Scientist: The target is ribosomal RNA large subunit methyltransferase E from the TACK group, possibly just one domain of it. Where does the nanobody sit?

Colleague: On a patch combining helix residues such as Asp163 and Arg170, strand residues such as Leu178 and Ile191, and loops carrying Met158 and Lys180.

Scientist: Both chains are numbered sequentially, without an antibody scheme.

Target: MPAKRQVLGDFYYREAKKRGFRSRSALKLLELARRFQIFREGDCVLDLGAAPGGWLQVARDFVGPAGRVIGVDLSEIEPLPFDNVYLVKGDVFDPSVNRKIMEIAGGPVDVVLSDLAPKFSGIHDLDHARQVELARAALKLAGTMIRPGGRMVLKLIMGSEFDKFLGEVRRMFQSVRLYKPKASRESSSEIYLVCKGLRCLSNQKP

Starting nanobody: EVQLVESGGGVVQPGGSLRLSCVASRILSAESIMAWYRQTPGNQRDWLATIMDRNSTNYADSVKGRFTVSRDNAKNTVYLQMNSLRPEDTALYYCRDYQYGYWGQGTLVTVSS

Co-folded model of the target and the binder:
């Protein structure tokens, strides 16, 4: 990798630590939240694949003490010093874990966040396909949990299935914005979808 | 409404090169996410390449090393440099603006002896 890109990557890693964030990905969410106004004070936020908790830190800062932040991950997440941040260990796609999340939320959530990624193989087309399948699963889950009019942030990487999946997201949300955070490495193919206005599916009810 | 106009297609021999252009009717910025696709008769459009912020680029495995995507935002233009062209590269080539979801009309590339 070019030395200039390595130095920039080191900058964002150091900046995250300087601000007390658990991961550089927190800077990505901070950038998205400021630019697209994802969070409102008092929101209930669900973070899919939340470990180590950097996105939980950002979400909590925006929603404040009146809000609720729920993180779910297969890995243990070190507790945060806030009464309104809840941590669930488990597979978010497991129905029993899903039920536990809904009990904690007490109803539909305002925002779902997903920074889920597969274990990357280094083969781009394979990694892209795996990412899209995770994103589709996250999208389906979020559609059942977000209140009408709610929002979602969703990670993808570029590739052959991107356009078709973007179409699927646009059928579910009124507005979809695409953004590559400055905290993302230049060599990365990652992109984030910022989705607003979950649609009412009146004509598609069983 | 955003319009995308592709140009630069034509007939070329195997092993040859072509440079395609896509001019957008809107102002492109560094943050614009643009892509190239191609389509053969009876098939869906195939993704070839994407260009994102800071000239971050990605390619389909079938064209990596032969095709290069670039842009000149001052001219609202995205380019596709195609080298070492093969008969299977014969297709209608499209520019895509992911933010607004529009397709151009396409430019035809024919690779034959």
């Amino acid at each position: 990798m070019p030395a200039k890109r390595q130095v920039l990557g080191d900058f964002y890693y150091r900046e995250a630590k300087k601000r007390g964030f658990r991961s550089r990905s927190a800077l990505k969410l901070l950038e998205l939240a400021r630019r697209f106004q994802i969070f409102r004070e008092g929101d209930c936020v669900l973070d899919l694949g939340a470990a180590p908790g950097g996105w939980l830190q950002v979400a909590r800062d925006f929603v404040g003490p009146a809000g609720r932040v729920i993180g779910v991950d297969l890995s243990e997440i070190e507790p945060l010093p806030f009464d309104n941040v809840y941590l669930v260990k488990g597979d978010v796609f497991d129905p029993s874990v899903n039920r536990k999340i809904m009990e904690i939320a007490g109803g539909p959530v305002d925002v779902v966040l997903s920074d889920l990624a597969p274990k990357f193989s280094g083969i781009h087309d394979l990694d892209h396909a795996r990412q899209v399948e995770l994103a589709r699963a996250a999208l389906k889950l979020a559609g059942t949990m977000i209140r009408p009019g709610g929002r979602m942030v969703l990670k993808l990487i570029m590739g052959s299935e991107f356009d078709k999946f973007l179409g699927e997201v646009r059928r579910m949300f009124q507005s979809v914005r695409l953004y590559k955070p400055k905290a993302s490495r230049e060599s990365s193919s990652e992109i984030y979808l910022v989705c607003k206005g979950l649609r009412c599916l009146s004509n598609q009810k069983p | 409404e955003v319009q995308l106009v592709e140009s630069g297609g034509g007939v070329v021999q195997p092993g040859g090169s072509l440079r395609l252009s896509c001019v957008a009717s809107r102002i492109l910025s560094a943050e614009s996410i643009m892509a190239w696709y191609r389509q053969t008769p009876g098939n869906q459009r195939d993704w070839l390449a994407t260009i994102m912020d800071r000239n971050s680029t990605n390619y389909a495995d079938s064209v990596k090393g032969r095709f290069t995507v670039s842009r000149d935002n001052a001219k609202n233009t995205v380019y596709l440099q195609m080298n070492s062209l093969r008969p299977e590269d014969t297709a209608l080539y499209y520019c895509r603006d992911y933010q607004y979801g529009y397709w151009g009309q396409g430019t035809l590339v024919t690779v034959s002896s």

Colleague: All structures and outcomes here are computed, and none is confirmed by experiment. Each variant is compared with the template, the best design so far.

Scientist: What happens with nanobody arginine 54 to aspartate and tyrosine 100 to isoleucine?

Colleague: The modelled interaction gets much weaker, with no reliable pose. In the template, CDR2's Arg54 hydrogen-bonds to the target backbone at Pro181, Lys182 and Ser184, while CDR3's Tyr100 only grazes the target. A short acid probably cannot replace that reach.

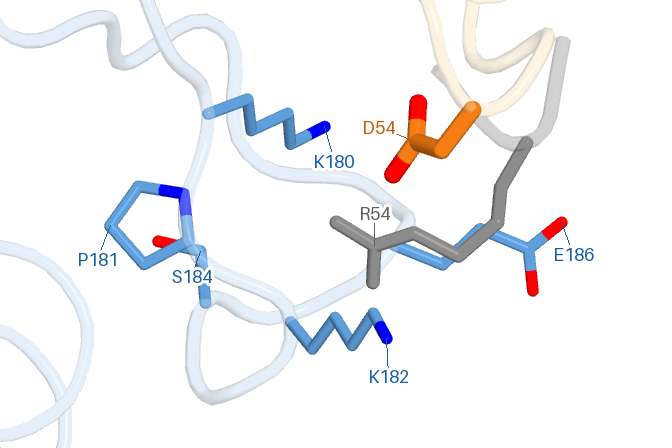
Arginine 54 to aspartate near target Pro181, Lys182 and Ser184, with the old side chain gray, the new one orange and target residues blue. Dashes in these pictures mark polar contacts in a single prediction; some don't hold up in repeat predictions, and the text doesn't count them.

Scientist: And glutamate 31 to tryptophan, tyrosine 59 to aspartate and arginine 96 to serine?

Colleague: They are predicted to impair binding severely, leaving the placement uncertain. CDR1's Glu31 pairs with target Arg35, and CDR3's Arg96 with target Asp163; neither new residue can form a salt bridge. Tyr59 merely brushes target His124.

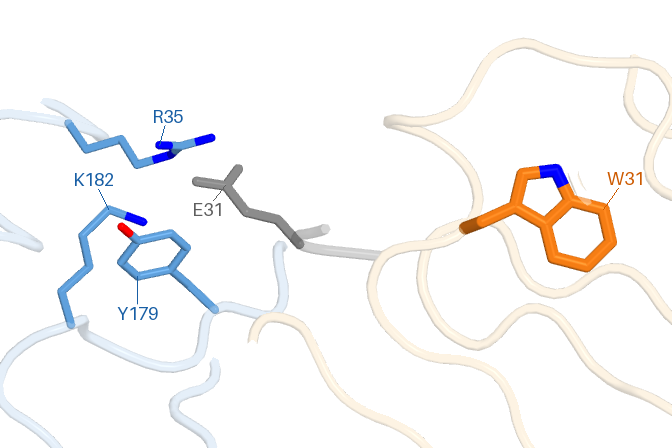
Glutamate 31 to tryptophan, laid onto the template's pose, near target Arg35, Tyr179 and Lys182.

Scientist: Glutamate 31 to aspartate, asparagine 58 to alanine and glycine 101 to glutamine?

Colleague: The modelled interaction gets stronger, and this becomes the template. Asp31 keeps the bridge to target Arg35 and adds packing against Tyr179. Gln101 rests on target Arg170, which glycine hardly reached, while Ala58 largely gives up target Met158 and Ser189. The added packing may outweigh that loss.

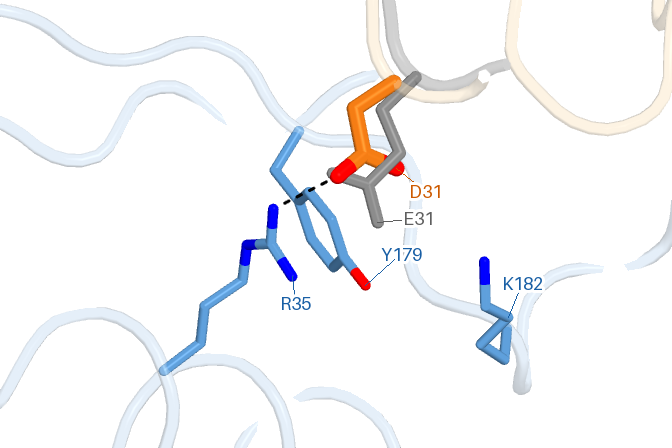
Glutamate 31 to aspartate beside target Arg35 and Tyr179.

Scientist: What about arginine 54 to glycine with tyrosine 98 to leucine?

Colleague: Binding is predicted to be impaired. Gly54 loses the arginine's backbone bonds and its salt bridge to target Glu186. CDR3's Tyr98 lies against target Met158, Phe162, Asp163, Leu166 and Leu178, but leucine retains only Met158 and Phe162, suggesting that a broad ring fills this mostly hydrophobic surface better.

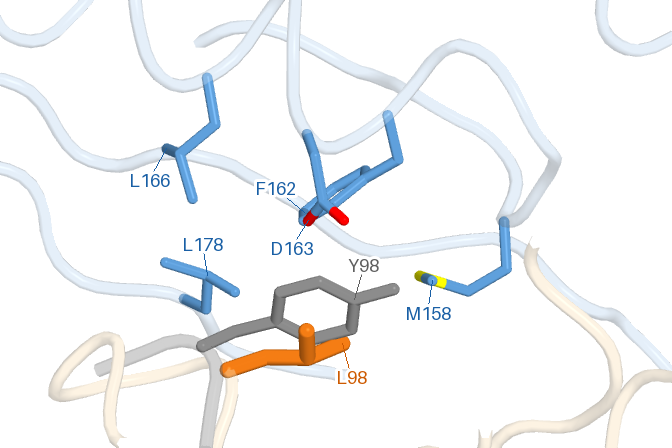
Tyrosine 98 to leucine among target Met158, Phe162, Asp163, Leu166 and Leu178.

Scientist: Aspartate 31 to arginine and serine 56 to isoleucine?

Colleague: Predicted binding is essentially unchanged, so the template stays. Arg31 faces like charges on target Arg35 and Lys182 but still contacts Tyr179. Ile56 trades a hydrogen bond to the target's Glu186 backbone for packing on that residue. Apparently neither original polar contact is essential.

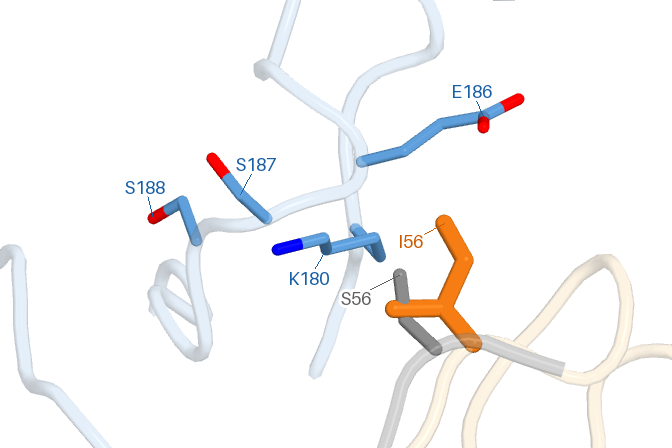
Serine 56 to isoleucine near target Lys180 and Glu186.

Scientist: Threonine 50 to tryptophan, alanine 58 to glutamate and tyrosine 98 to serine?

Colleague: These leave the modelled interaction far weaker, without a trustworthy pose. Serine removes the Tyr98 ring, and larger side chains at 50 and 58 might crowd target Met158, which Thr50 touches.

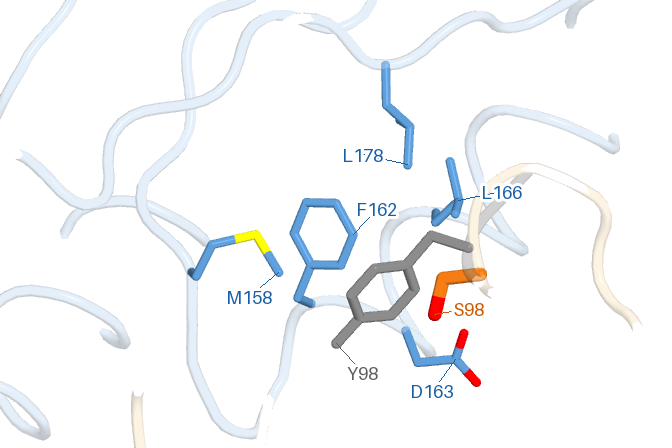
Tyrosine 98 to serine near target Phe162, Leu166 and Leu178.

Scientist: How do isoleucine 33 to tyrosine and aspartate 53 to tryptophan fare?

Colleague: They are predicted to impair binding greatly. Tyr33 keeps isoleucine's contacts with target Leu178 and Ile191 and reaches Tyr179 and Lys180, but nanobody Met52 loses Ile191, perhaps through crowding. Trp53 forfeits the salt bridge to target Lys182 and finds no stable partner.

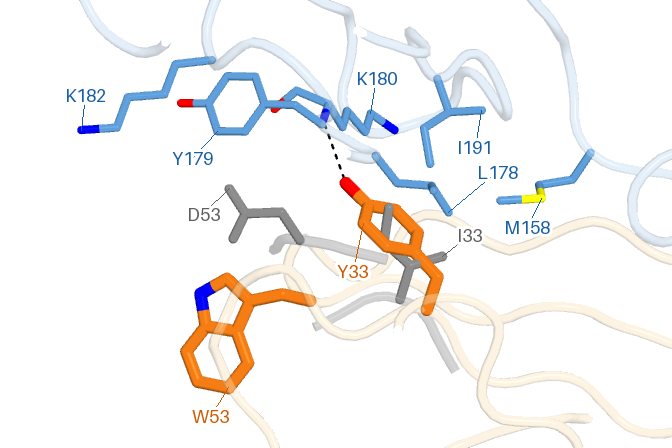
Isoleucine 33 to tyrosine and aspartate 53 to tryptophan near target Leu178, Lys182 and Ile191.

Scientist: Arginine 54 to serine and serine 56 to asparagine?

Colleague: The modelled interaction weakens sharply. Ser54 lets go of the target loop that arginine holds. Asn56 hydrogen-bonds to target Lys180 instead of the Glu186 backbone, and nanobody Gln99 loses its bonds to target Arg170 and Val176.

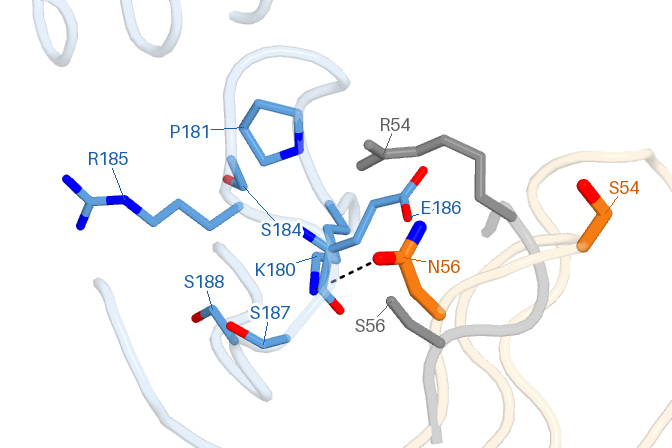
Arginine 54 to serine and serine 56 to asparagine near target Lys180, Pro181 and Glu186.

Scientist: Isoleucine 33 to tryptophan with methionine 52 to lysine?

Colleague: Predicted binding is heavily impaired, and the pose shifts. Trp33 touches more of the target, but Lys52 abandons methionine's packing on target Met158, Lys180, Ser189 and Ile191. A positive charge probably suits this greasy spot beside a lysine poorly.

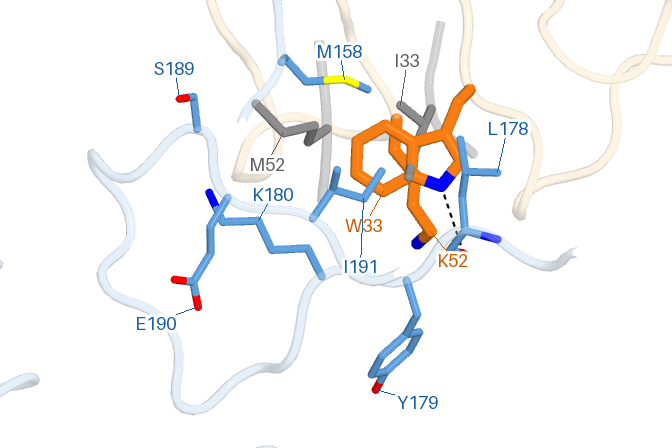
Isoleucine 33 to tryptophan and methionine 52 to lysine near target Met158, Lys180 and Ile191.

Scientist: Aspartate 31 to serine and threonine 50 to serine?

Colleague: The modelled interaction holds about level, and the template is kept. Ser50 still touches target Met158. Ser31 loses both target Arg35 and Tyr179, again suggesting that this salt bridge is dispensable.

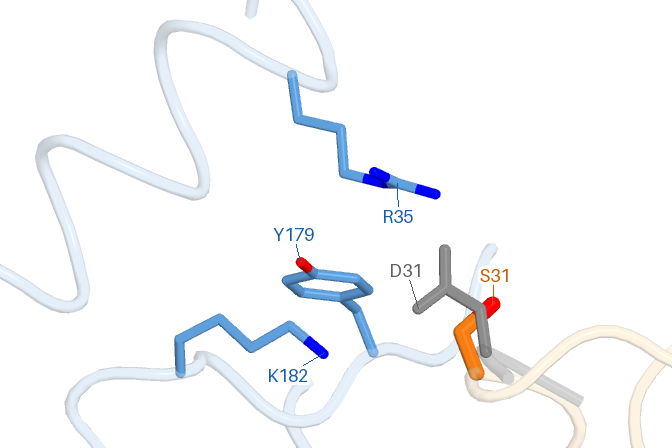
Aspartate 31 to serine near target Arg35 and Tyr179.

Scientist: Aspartate 53 to serine and arginine 96 to leucine?

Colleague: The pair is predicted to impair binding drastically, and no dependable pose emerges. Both replacements remove charges that pair with the target, at Lys182 and Asp163 respectively, so either could be responsible.

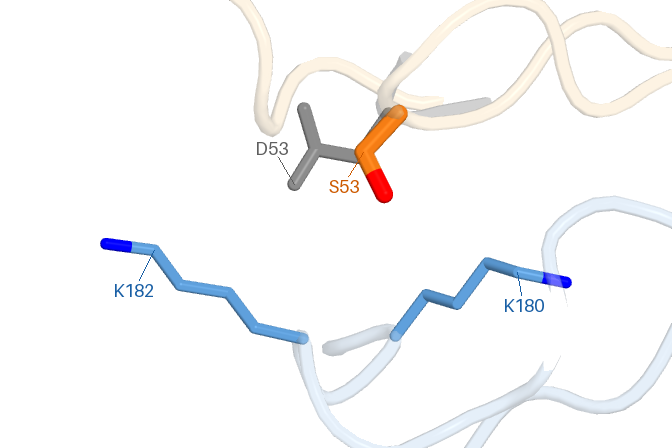
Aspartate 53 to serine near target Lys180 and Lys182.

Scientist: Serine 56 to proline and arginine 96 to tyrosine?

Colleague: Here the modelled interaction gets much weaker. Tyr96 touches target Asp163 but cannot complement its charge. Pro56 loses target Lys180 and the hydrogen bond to Glu186, while nanobody Met52 slips off target Met158 and Ile191.

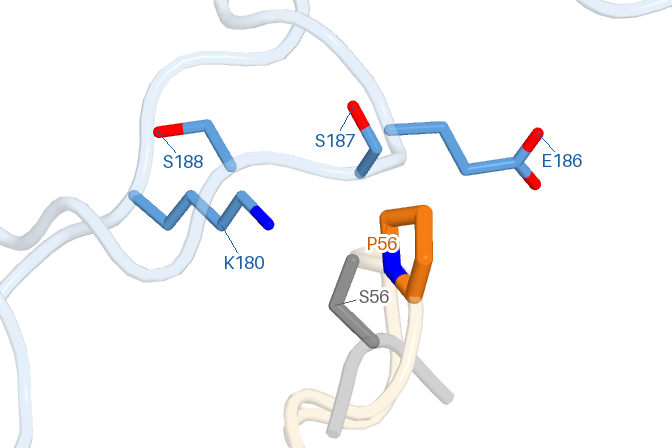
Serine 56 to proline near target Lys180 and Glu186.

Scientist: Alanine 30 to proline and isoleucine 33 to valine?

Colleague: This variant is predicted to improve binding and becomes the template. Val33 keeps target Leu178 and Ile191 and adds Met158, while nanobody Gln99 gains contacts with target Arg177 and the Leu178 backbone. Position 30 has no lasting contact either way, though proline might stiffen CDR1.

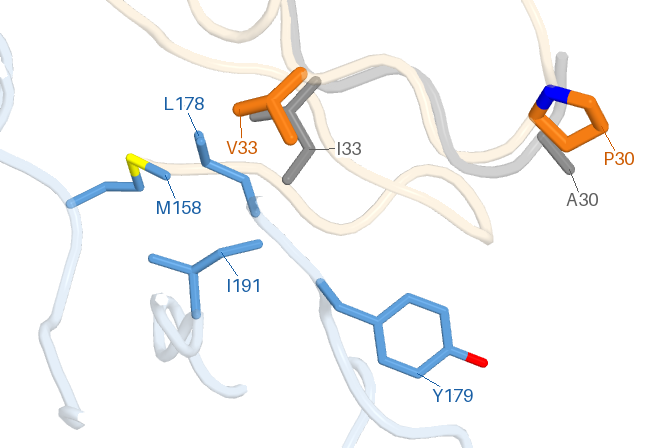
Isoleucine 33 to valine and alanine 30 to proline, with target Met158, Leu178 and Ile191.

Scientist: Aspartate 53 to tryptophan, arginine 54 to glutamine and glutamine 99 to asparagine?

Colleague: The modelled interaction gets weaker. Asp53 hardly contacts the target in this template, and Trp53 gains packing on target Lys182. However, Gln54 loses the bond to target Pro181, and Asn99 loses those to Arg170, Val176 and Leu178. Both shorter side chains probably lack the reach.

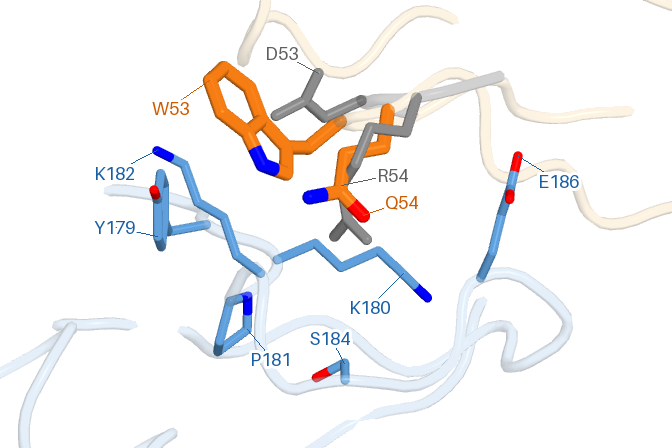
Arginine 54 to glutamine and aspartate 53 to tryptophan near target Pro181, Lys182 and Glu186.

Scientist: Aspartate 53 to glycine, arginine 54 to glycine and arginine 96 to proline?

Colleague: A large impairment of binding is predicted. Gly53 skims target Lys180 as aspartate does, but Gly54 releases target Pro181 and Lys182, and Pro96 loses the bridge to target Asp163. Adjacent glycines may also loosen CDR2.

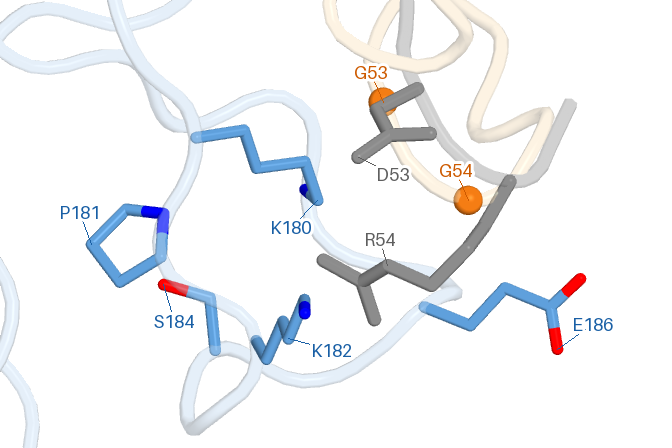
Arginine 54 and aspartate 53 to glycine near target Lys180, Pro181 and Lys182.

Scientist: Aspartate 53 to proline and tyrosine 100 to arginine?

Colleague: Together they strengthen the modelled interaction and are carried forward as the template. Pro53 settles against target Lys180, and nanobody Arg54 gains a bond to that residue's backbone, possibly because proline steadies the loop. Position 100 makes no persistent contact before or after, so its role is unexplained.

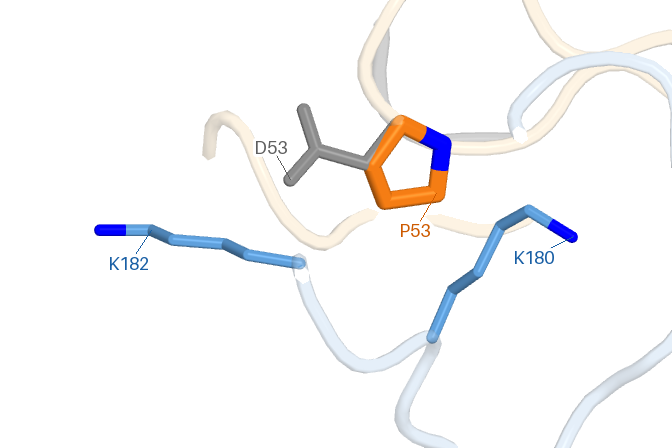
Aspartate 53 to proline beside target Lys180 and Lys182.

Scientist: Valine 33 to proline, threonine 50 to isoleucine and tyrosine 98 to arginine?

Colleague: The modelled interaction becomes far weaker, with no credible pose. The replacements alter residues touching target Leu178, Met158 and Phe162, and arginine plausibly fits badly on the hydrophobic surface under Tyr98.

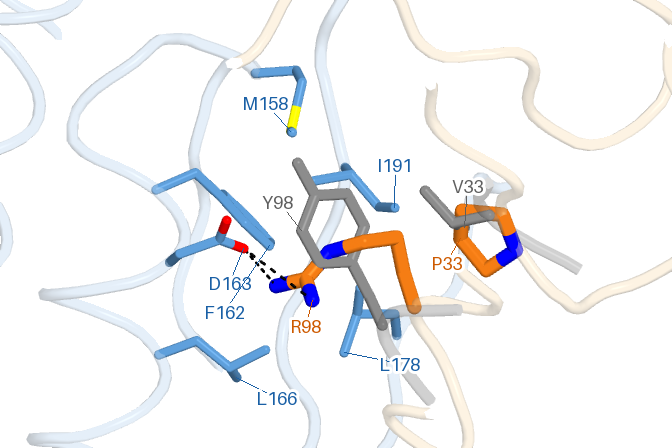
Tyrosine 98 to arginine and valine 33 to proline near target Phe162, Leu166 and Leu178.

Scientist: Which design is best overall?

Colleague: The one carrying Pro30, Asp31, Val33, Pro53, Ala58, Arg100 and Gln101. Its modelled interaction is far stronger than the starting one, with a confidently predicted interface.

Final nanobody: EVQLVESGGGVVQPGGSLRLSCVASRILSPDSVMAWYRQTPGNQRDWLATIMPRNSTAYADSVKGRFTVSRDNAKNTVYLQMNSLRPEDTALYYCRDYQRQYWGQGTLVTVSS

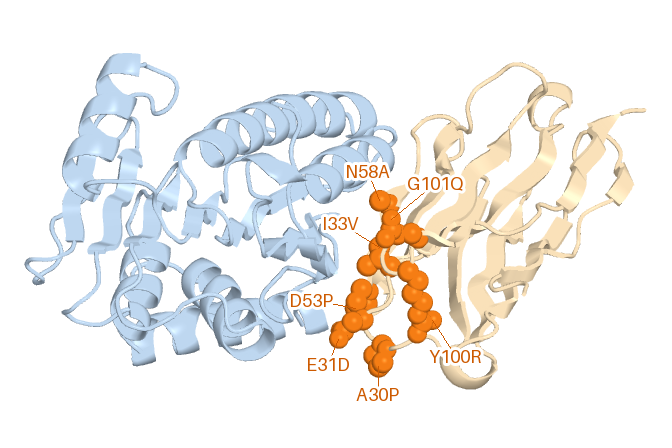
The final complex, with the target pale blue, the nanobody pale orange and side chains that differ from the start as orange spheres.

Scientist: So what does this target want from a binder?

Colleague: Replacements always come in groups, so individual roles are inferred. In CDR3, the predictions favor a positive Arg96 opposite target Asp163, an aromatic Tyr98 over target Phe162, Leu166 and Leu178, and Gln99 reaching the target strand's backbone. In CDR2, they favor hydrophobic Met52 against target Met158 and Ile191, and Pro53 and a long, hydrogen-bonding Arg54 at the target's Lys180 loop. A compact hydrophobic residue suits position 33, and a small one suits 50, while 31 tolerates different charges. The predictions disfavor large aromatics at 33, charge at 52 or 98, and giving up either Arg54 or Arg96.